A histidine stood on a loop at one end of a largely nonpolar, helical surface of the target, a Sel1 repeat family protein from Caballeronia sordidicola. Its ring offered both a polar edge for hydrogen bonding and a flat face for packing to the binder, a 67-residue helical minibinder.

Target sequence: MQIGIDKHPALRVTYALSLFAGTGGDSDSELANRILIDVLKDENAQDKLKGLSAAALGDSARLGRGEALDVELAKARYEMAFGFGHREAAQTLALYWENRWGCTASGDSVPNRAIAQKWYKRCGENNQKILQTASPIAS

Starting binder: SEEFYERAYFLLKNIFFIAKEYPEVYPFLIKELESFLIFLEELEDDSEQMQNVKRIAKKLLEYIKNQ

Computed backbone of the complex, before any changes:
């Protein structure tokens, strides 16, 4: 048993994602979700991996993949992903507030473009210091 | 199904991200990509989408091996 390999968060994330794709002949989305939750709890996992894990778990809640469809949980997980520096989550959240996920558990969601616009701006803010671009939204 | 190709692209995209950030795991990424390619060949899917997935996986494998 290779201890360092089995405990490396990047390899655990890779394995979880392969379970979603069915690469082992066993598509076990419940197991994949459990692995990703464990990565979020791992104090040795870097924020970039935690962000990716939270976003993938957001997808699971949004799609009902290995767990029940839960739009509010999906939203919370994408917010967590953004908090870990996963910039793509801001765009996903903007699409939520524009009612563009296409899957609403309530069926009553109304677009809120003011909140969506705040999330689009936050996507651009993460790039502004590095890129020196004029468009904070065009990431 | 269409969902399979999306999940395959997501896997490959994230292997690339991991390869750029964590070179210490290259031997295991190589093993994962080789296993994935074998799995894809066993599906006997001749669609253009499958050909694209295989092409990307092979290029990613070459990239990692040449680092």
């Amino acid at each position: 048993m290779q201890i360092g390999i089995d405990k490396h968060p990047a390899l655990r994330v890779t394995y979880a994602l392969s379970l979603f794709a069915g690469t082992g002949g066993d598509s076990d989305s419940e197991l994949a979700n459990r692995i990703l939750i464990d990565v979020l709890k791992d104090e040795n996992a870097q924020d970039k991996l935690k962000g990716l894990s939270a976003a993938a778990l957001g997808d699971s809640a949004r799609l009902g993949r290995g767990e029940a469809l839960d739009v509010e949980l999906a939203k919370a997980r994408y917010e967590m992903a953004f908090g870990f520096g996963h910039r793509e989550a801001a765009q996903t959240l903007a699409l939520y507030w524009e009612n563009r996920w296409g899957c609403t558990a309530s069926g009553d969601s109304v677009p809120n473009r003011a909140i969506a616009q705040k999330w689009y701006k936050r996507c651009g803010e993460n790039n502004q210091k590095i890129l020196q671009t004029a468009s904070p939204i065009a990431s | 199904s269409e969902e399979f190709y999306e999940r395959a692209y997501f896997l490959l995209k994230n292997i690339f991200f991991i390869a750029k950030e964590y070179p210490e795991v290259y031997p295991f990424l190589i093993k994962e990509l080789e296993s994935f390619l074998i799995f894809l060949e066993e599906l006997e899917d001749d669609s253009e989408q499958m050909q694209n997935v295989k092409r990307i996986a092979k290029k990613l494998l070459e990239y990692i091996k040449n680092q």

All structures and effects on binding were computed predictions, not measurements. Each design was made by mutating the baseline, the best binder up to that point, and was compared with it.

## Design 1: Phe28 and Glu32

Mutating Phe28 to Trp and Glu32 to Gln, both in helix 2, was predicted to improve binding greatly. Trp28 kept the phenylalanine's contacts with target Ile5 and Leu11. Where Glu32 had only rested against target Thr14, Gln32 formed a hydrogen bond, and binder Ile18 also reached target Val13 and Leu49. A neutral amide may have suited this spot better than a charge, though neither mutation was tested alone. Both entered the baseline.

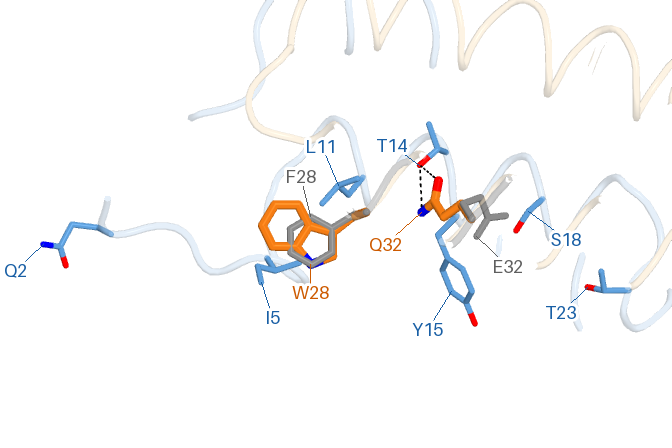
Phe28 to Trp and Glu32 to Gln near target Ile5, Leu11 and Thr14, with old side chains gray, new ones orange and target residues blue. In every panel, a dashed line is a polar contact in that particular model; a bond that most other predictions lack is treated as absent in the text.

## Design 2: Asn14

Predicted engagement of the target by the Asn14 to Ala variant intensified. In helix 1, the asparagine had lain against target Leu17 and Leu52, whereas alanine touched only Leu52. Binder Phe10 gained target Ala55, while Ile18 lost target Val13. Removing a polar amide from between leucines probably helped, and Ala14 was carried forward.

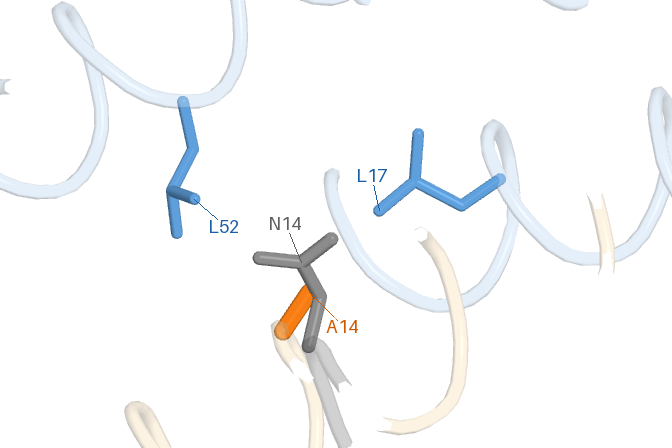
Asn14 to Ala beside target Leu17 and Leu52.

## Design 3: Glu21

With Glu21 changed to Pro, modelled binding dropped sharply. The glutamate, at the end of helix 1, had formed a salt bridge with target Lys48, and the variant could not be placed reliably. Proline lacks both the charge and a backbone amide hydrogen, so either the lost ion pair or a distorted helix could have been responsible. Glu21 stayed.

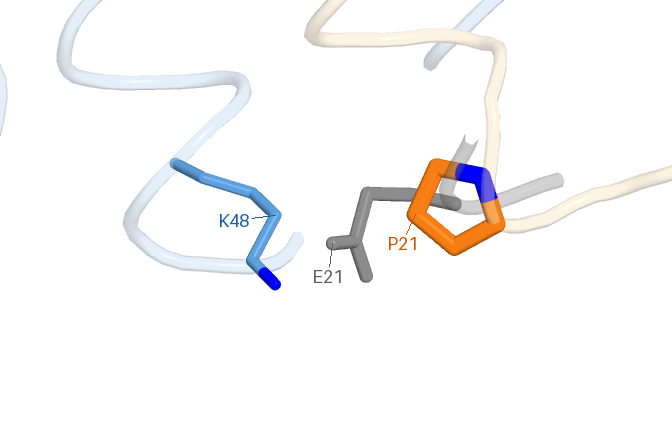
Glu21 to Pro near target Lys48, overlaid on the baseline pose.

## Design 4: Phe4

Relative to the baseline, Phe4 to Gln seemed to leave predicted complex formation unaffected. The ring, early in helix 1, had touched target Ala21, but glutamine found no lasting partner. The binder shifted, bringing its Tyr9 to target Pro136 and its Phe36 to target Ala21. The Phe4 contact appeared dispensable, but the mutation was not adopted.

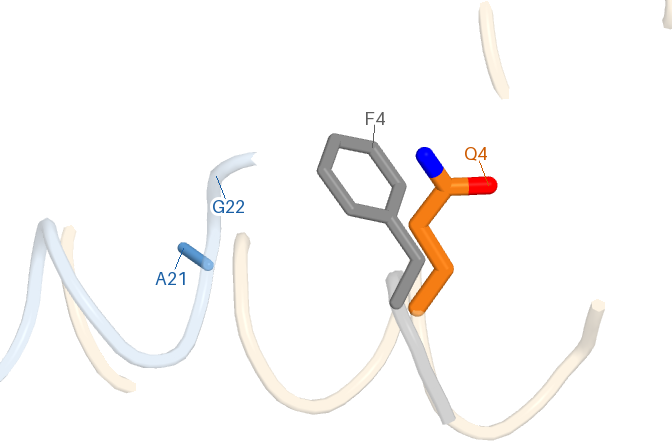
Phe4 to Gln near target Ala21 and Gly22.

## Design 5: Phe17 and Glu24

The variant combining Phe17 to Gln with Glu24 to Ser behaved as a severely compromised binder in the prediction. Phe17, in helix 1, had covered target Lys48 and Leu52, and Glu24, in helix 2, had hydrogen-bonded to target His8. No dependable binding geometry emerged. Losing either the nonpolar cover or the carboxylate could have explained this, and both mutations were discarded.

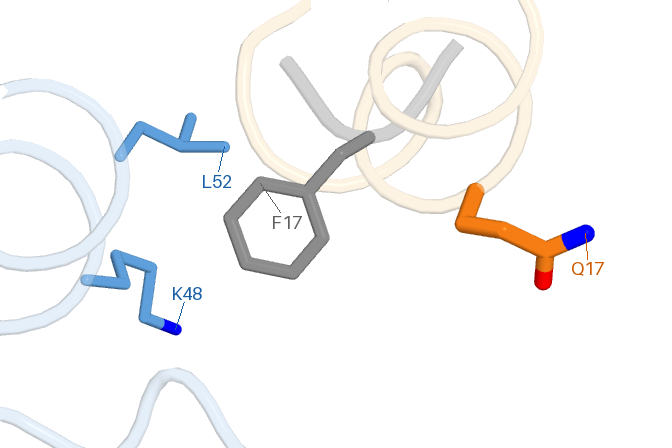
Phe17 to Gln near target Lys48 and Leu52, overlaid on the baseline pose.

## Design 6: Ile18 and Val25

Introducing Ile18 to Leu and Val25 to Met was expected to weaken binding greatly. Ile18, in helix 1, had fitted against target Ala10 and Leu49, and Val25, in helix 2, against target His8 and Leu11. The variant's placement was uncertain. Both replacements were still hydrophobic, suggesting that shape mattered at one or both positions. The original beta-branched residues remained.

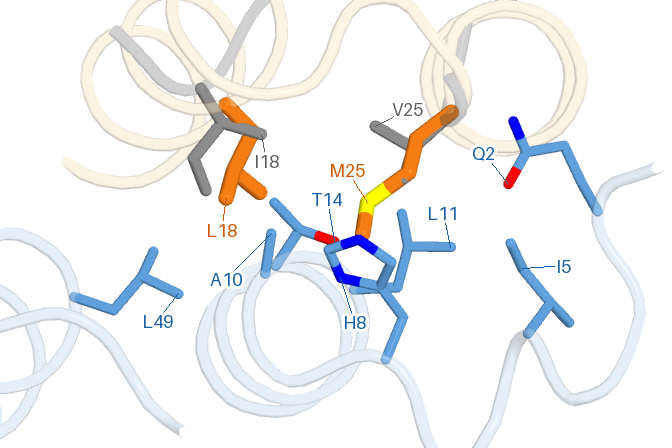
Ile18 to Leu and Val25 to Met near target His8, Ala10, Leu11 and Leu49, overlaid on the baseline pose.

## Design 7: Phe10 and Trp28

With Phe10 to Thr and Trp28 to Asp, computed engagement persisted essentially unchanged. Phe10, in helix 1, had spanned target Leu17, Ala55 and Ala56, while threonine kept only Leu17. Asp28 retained target Leu11 but lost Ile5. The binder moved, its Lys13 meeting target Leu131 and its Ala14 leaving target Leu52. The contacts did not readily explain this tolerance, although the shift may have compensated. The baseline stood.

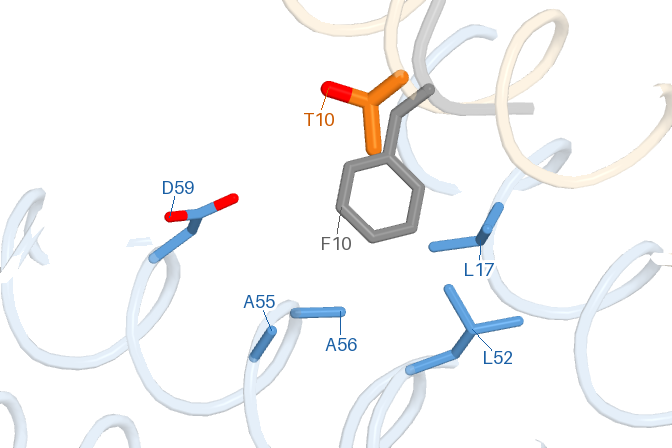
Phe10 to Thr near target Leu17, Ala55 and Ala56.

## Design 8: Ala14

When Ala14 to Trp was tried, predicted binding fell steeply. The alanine's methyl group had sat against target Leu52, and the tryptophan variant had no trustworthy pose. Together with the asparagine result, this suggested a tight, nonpolar space with little room for an indole. Ala14 was retained.

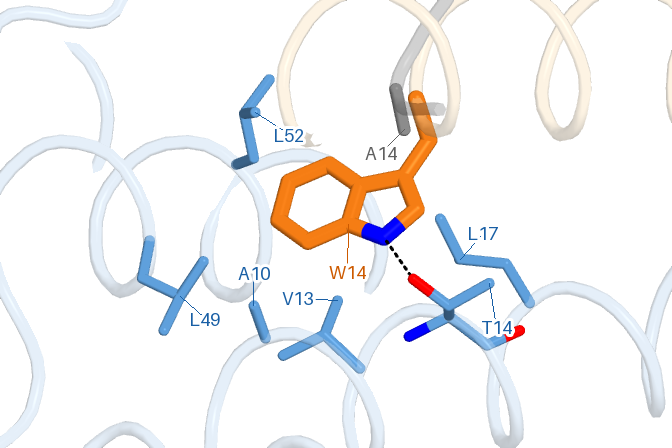
Ala14 to Trp among target Val13, Leu17, Leu49 and Leu52.

## Design 9: Leu11 and Phe39

Compared with the baseline, Leu11 to Phe with Phe39 to Gln appeared to disfavor the modelled complex. Phe11, in helix 1, still met target Leu17 and Ser18, but Gln39, in helix 2, only grazed the target loop at Gly22 and Thr23 that its predecessor had covered. Binder Ile18 and Leu29 gained target Thr14, and Phe4 lost target Ala21. Poorer loop coverage or crowding at position 11 was a plausible cause. Neither mutation was kept.

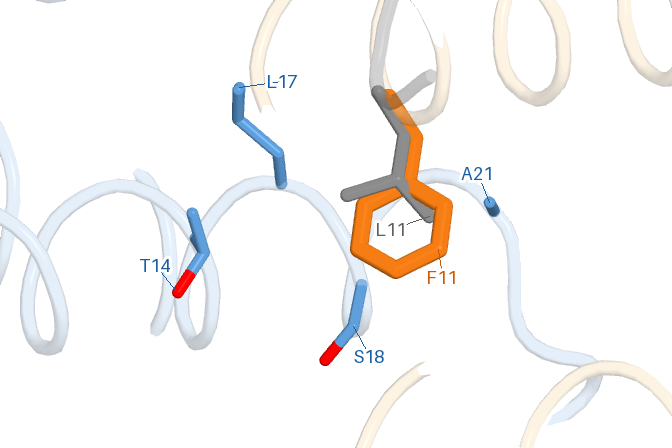
Leu11 to Phe beside target Leu17 and Ser18.

## Design 10: Glu3 and Glu24

The variant carrying Glu3 to Asn and Glu24 to Arg was predicted to be a far poorer binder. Glu3, near the start of helix 1, had merely brushed target Leu63 and Arg65, whereas Glu24 had hydrogen-bonded to target His8. No convincing complex was obtained. Charge reversal beside the histidine was the likelier cause, though it was not isolated. Both glutamates stayed.

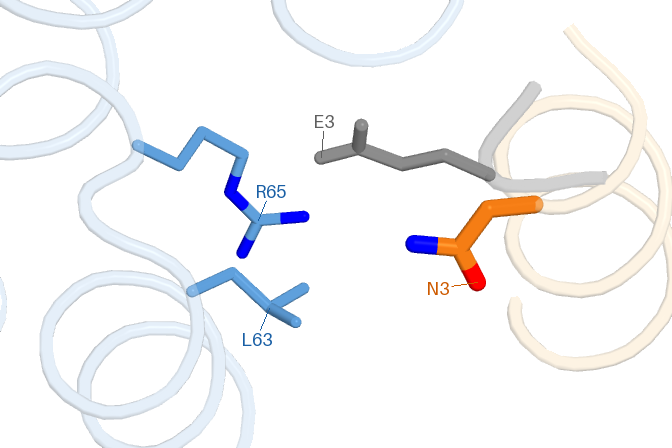
Glu3 to Asn near target Leu63 and Arg65, overlaid on the baseline pose.

## Design 11: Glu3 and Lys13

Replacing both Glu3 and Lys13 with Trp was expected to weaken binding. Trp3 made only glancing contact with target Leu63. In helix 1, Trp13 exchanged the lysine's salt bridge with target Glu88 for contacts with target Leu52, His86 and Leu131. The added nonpolar surface perhaps failed to repay the lost charges, and the baseline was unchanged.

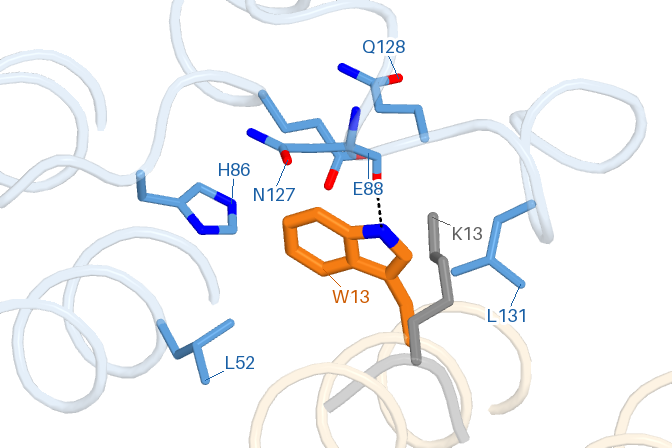
Lys13 to Trp near target Leu52, His86, Glu88 and Leu131.

## Design 12: Tyr22

Modelled engagement by the Tyr22 to Phe variant remained about the same. From the loop between helices 1 and 2, both rings nestled against target His8, Ala10, Gln46 and Leu49. Only the hydrogen bond to Gln46 disappeared, implying that the hydroxyl contributed little. Tyr22 was left in place.

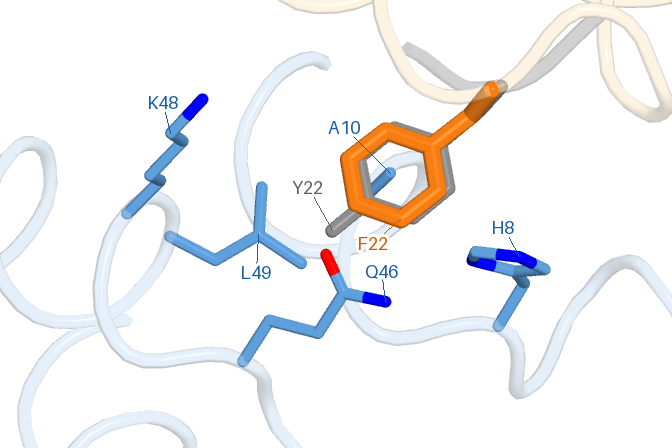
Tyr22 to Phe among target His8, Ala10, Gln46 and Leu49.

## Design 13: Tyr22 and Glu24

With Tyr22 to Leu and Glu24 to Ala, computed binding dropped markedly. The pair removed both the ring lying between target His8 and Leu49 and the hydrogen bond to His8, and the binder could not be positioned with confidence. Every replacement of Glu24 had now accompanied a large predicted loss, but always alongside another mutation. Neither change was adopted.

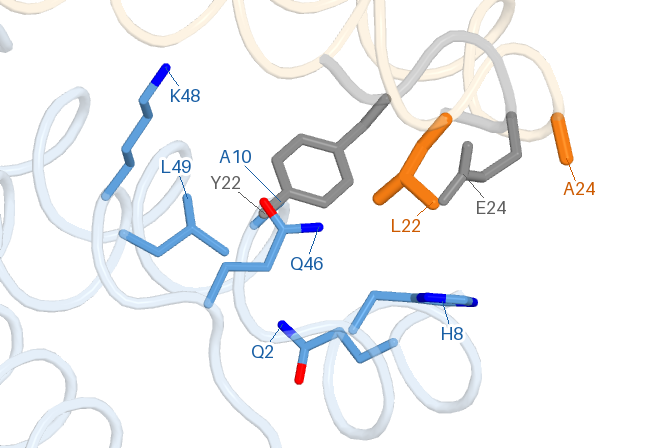
Tyr22 to Leu and Glu24 to Ala near target His8, Gln46 and Leu49, overlaid on the baseline pose.

## Design 14: Phe10

Relative to the baseline, Phe10 to Trp was predicted to disfavor complex formation. The indole preserved contacts with target Leu17, Ala55 and Ala56, added Leu52, and hydrogen-bonded to target Asp59. These contacts did not explain the decline, though the larger ring may have fitted with some strain. Phe10 remained.

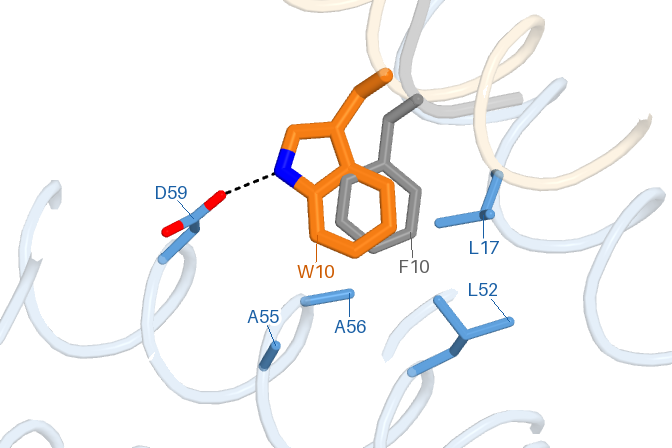
Phe10 to Trp near target Leu17, Leu52, Ala55, Ala56 and Asp59.

## Design 15: Phe17 and Gln32

The variant with Phe17 to Asn and Gln32 to Tyr behaved as a much weaker binder in the model. Asn17 scarcely reached target Lys48 and Leu52. Tyr32 lay against target Ser18, giving up the glutamine's hydrogen bond to target Thr14, which binder Trp28 now touched. Either the thinner nonpolar cover or the missing bond could have mattered, and both mutations were dropped.

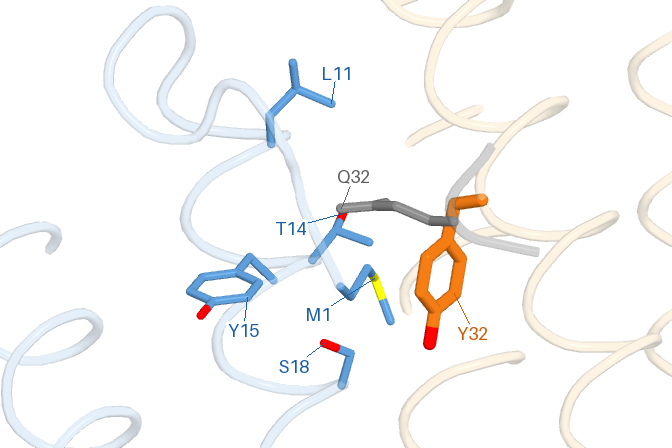
Gln32 to Tyr near target Thr14 and Ser18.

## Design 16: Ala8 and Phe17

Introducing Ala8 to Met and Phe17 to Ile was predicted to improve binding. Met8, in helix 1, only skimmed target Ala21, as alanine had. Ile17 maintained contact with target Lys48 and Leu52, while binder Ile18 regained target Val13 and Phe4 lost target Ala21. A compact hydrophobe at position 17 may have let helix 1 settle better, but a contribution from Met8 could not be excluded. Both were kept.

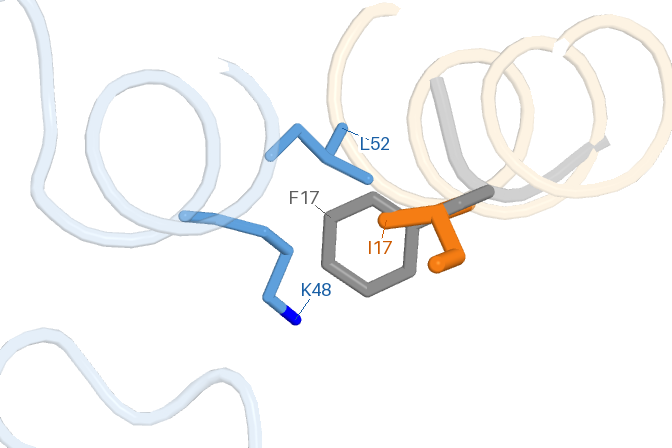
Phe17 to Ile beside target Lys48 and Leu52.

## What the target favored

Design 16 was the best overall, with a confidently modelled interface and far better predicted binding than the start. It carried Ala8 to Met, Asn14 to Ala, Phe17 to Ile, Phe28 to Trp and Glu32 to Gln.

Final binder: SEEFYERMYFLLKAIFIIAKEYPEVYPWLIKQLESFLIFLEELEDDSEQMQNVKRIAKKLLEYIKNQ

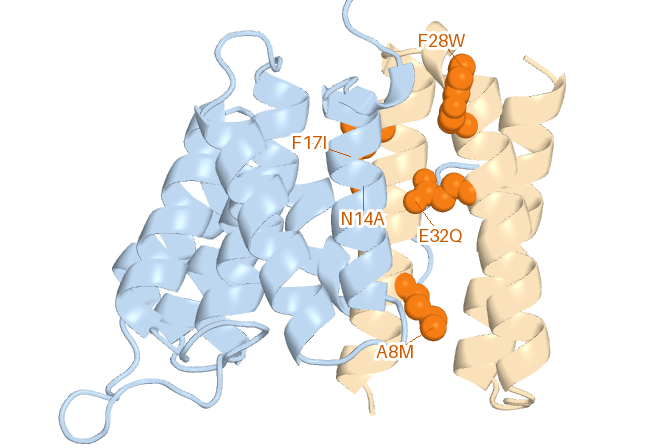
The final complex, with the target pale blue, the binder pale orange and side chains differing from the start as orange spheres.

The predictions favored a closely fitted nonpolar core: a small residue at binder position 14 and a hydrophobe at 17 against target Leu52, with Ile18 and Val25 over target Ala10 and Leu11, respectively. Either Tyr or Phe served at position 22. Binder Phe10, Leu11, Trp28 and Phe39 extended this surface, although the rings at 10 and 28 could be lost together with little predicted change.

Around the core, the favored designs paired binder Glu21 with target Lys48, Glu24 with target His8, and Gln32 with target Thr14. Binder Arg7, never varied, hydrogen-bonded to the backbone of target Phe20.

The predictions argued against tryptophan at binder positions 10 and 14 and proline at 21. Less directly, since the mutations came in pairs, they discouraged polar amides at 17, reshaping Ile18 and Val25, and replacing Lys13 or Glu24.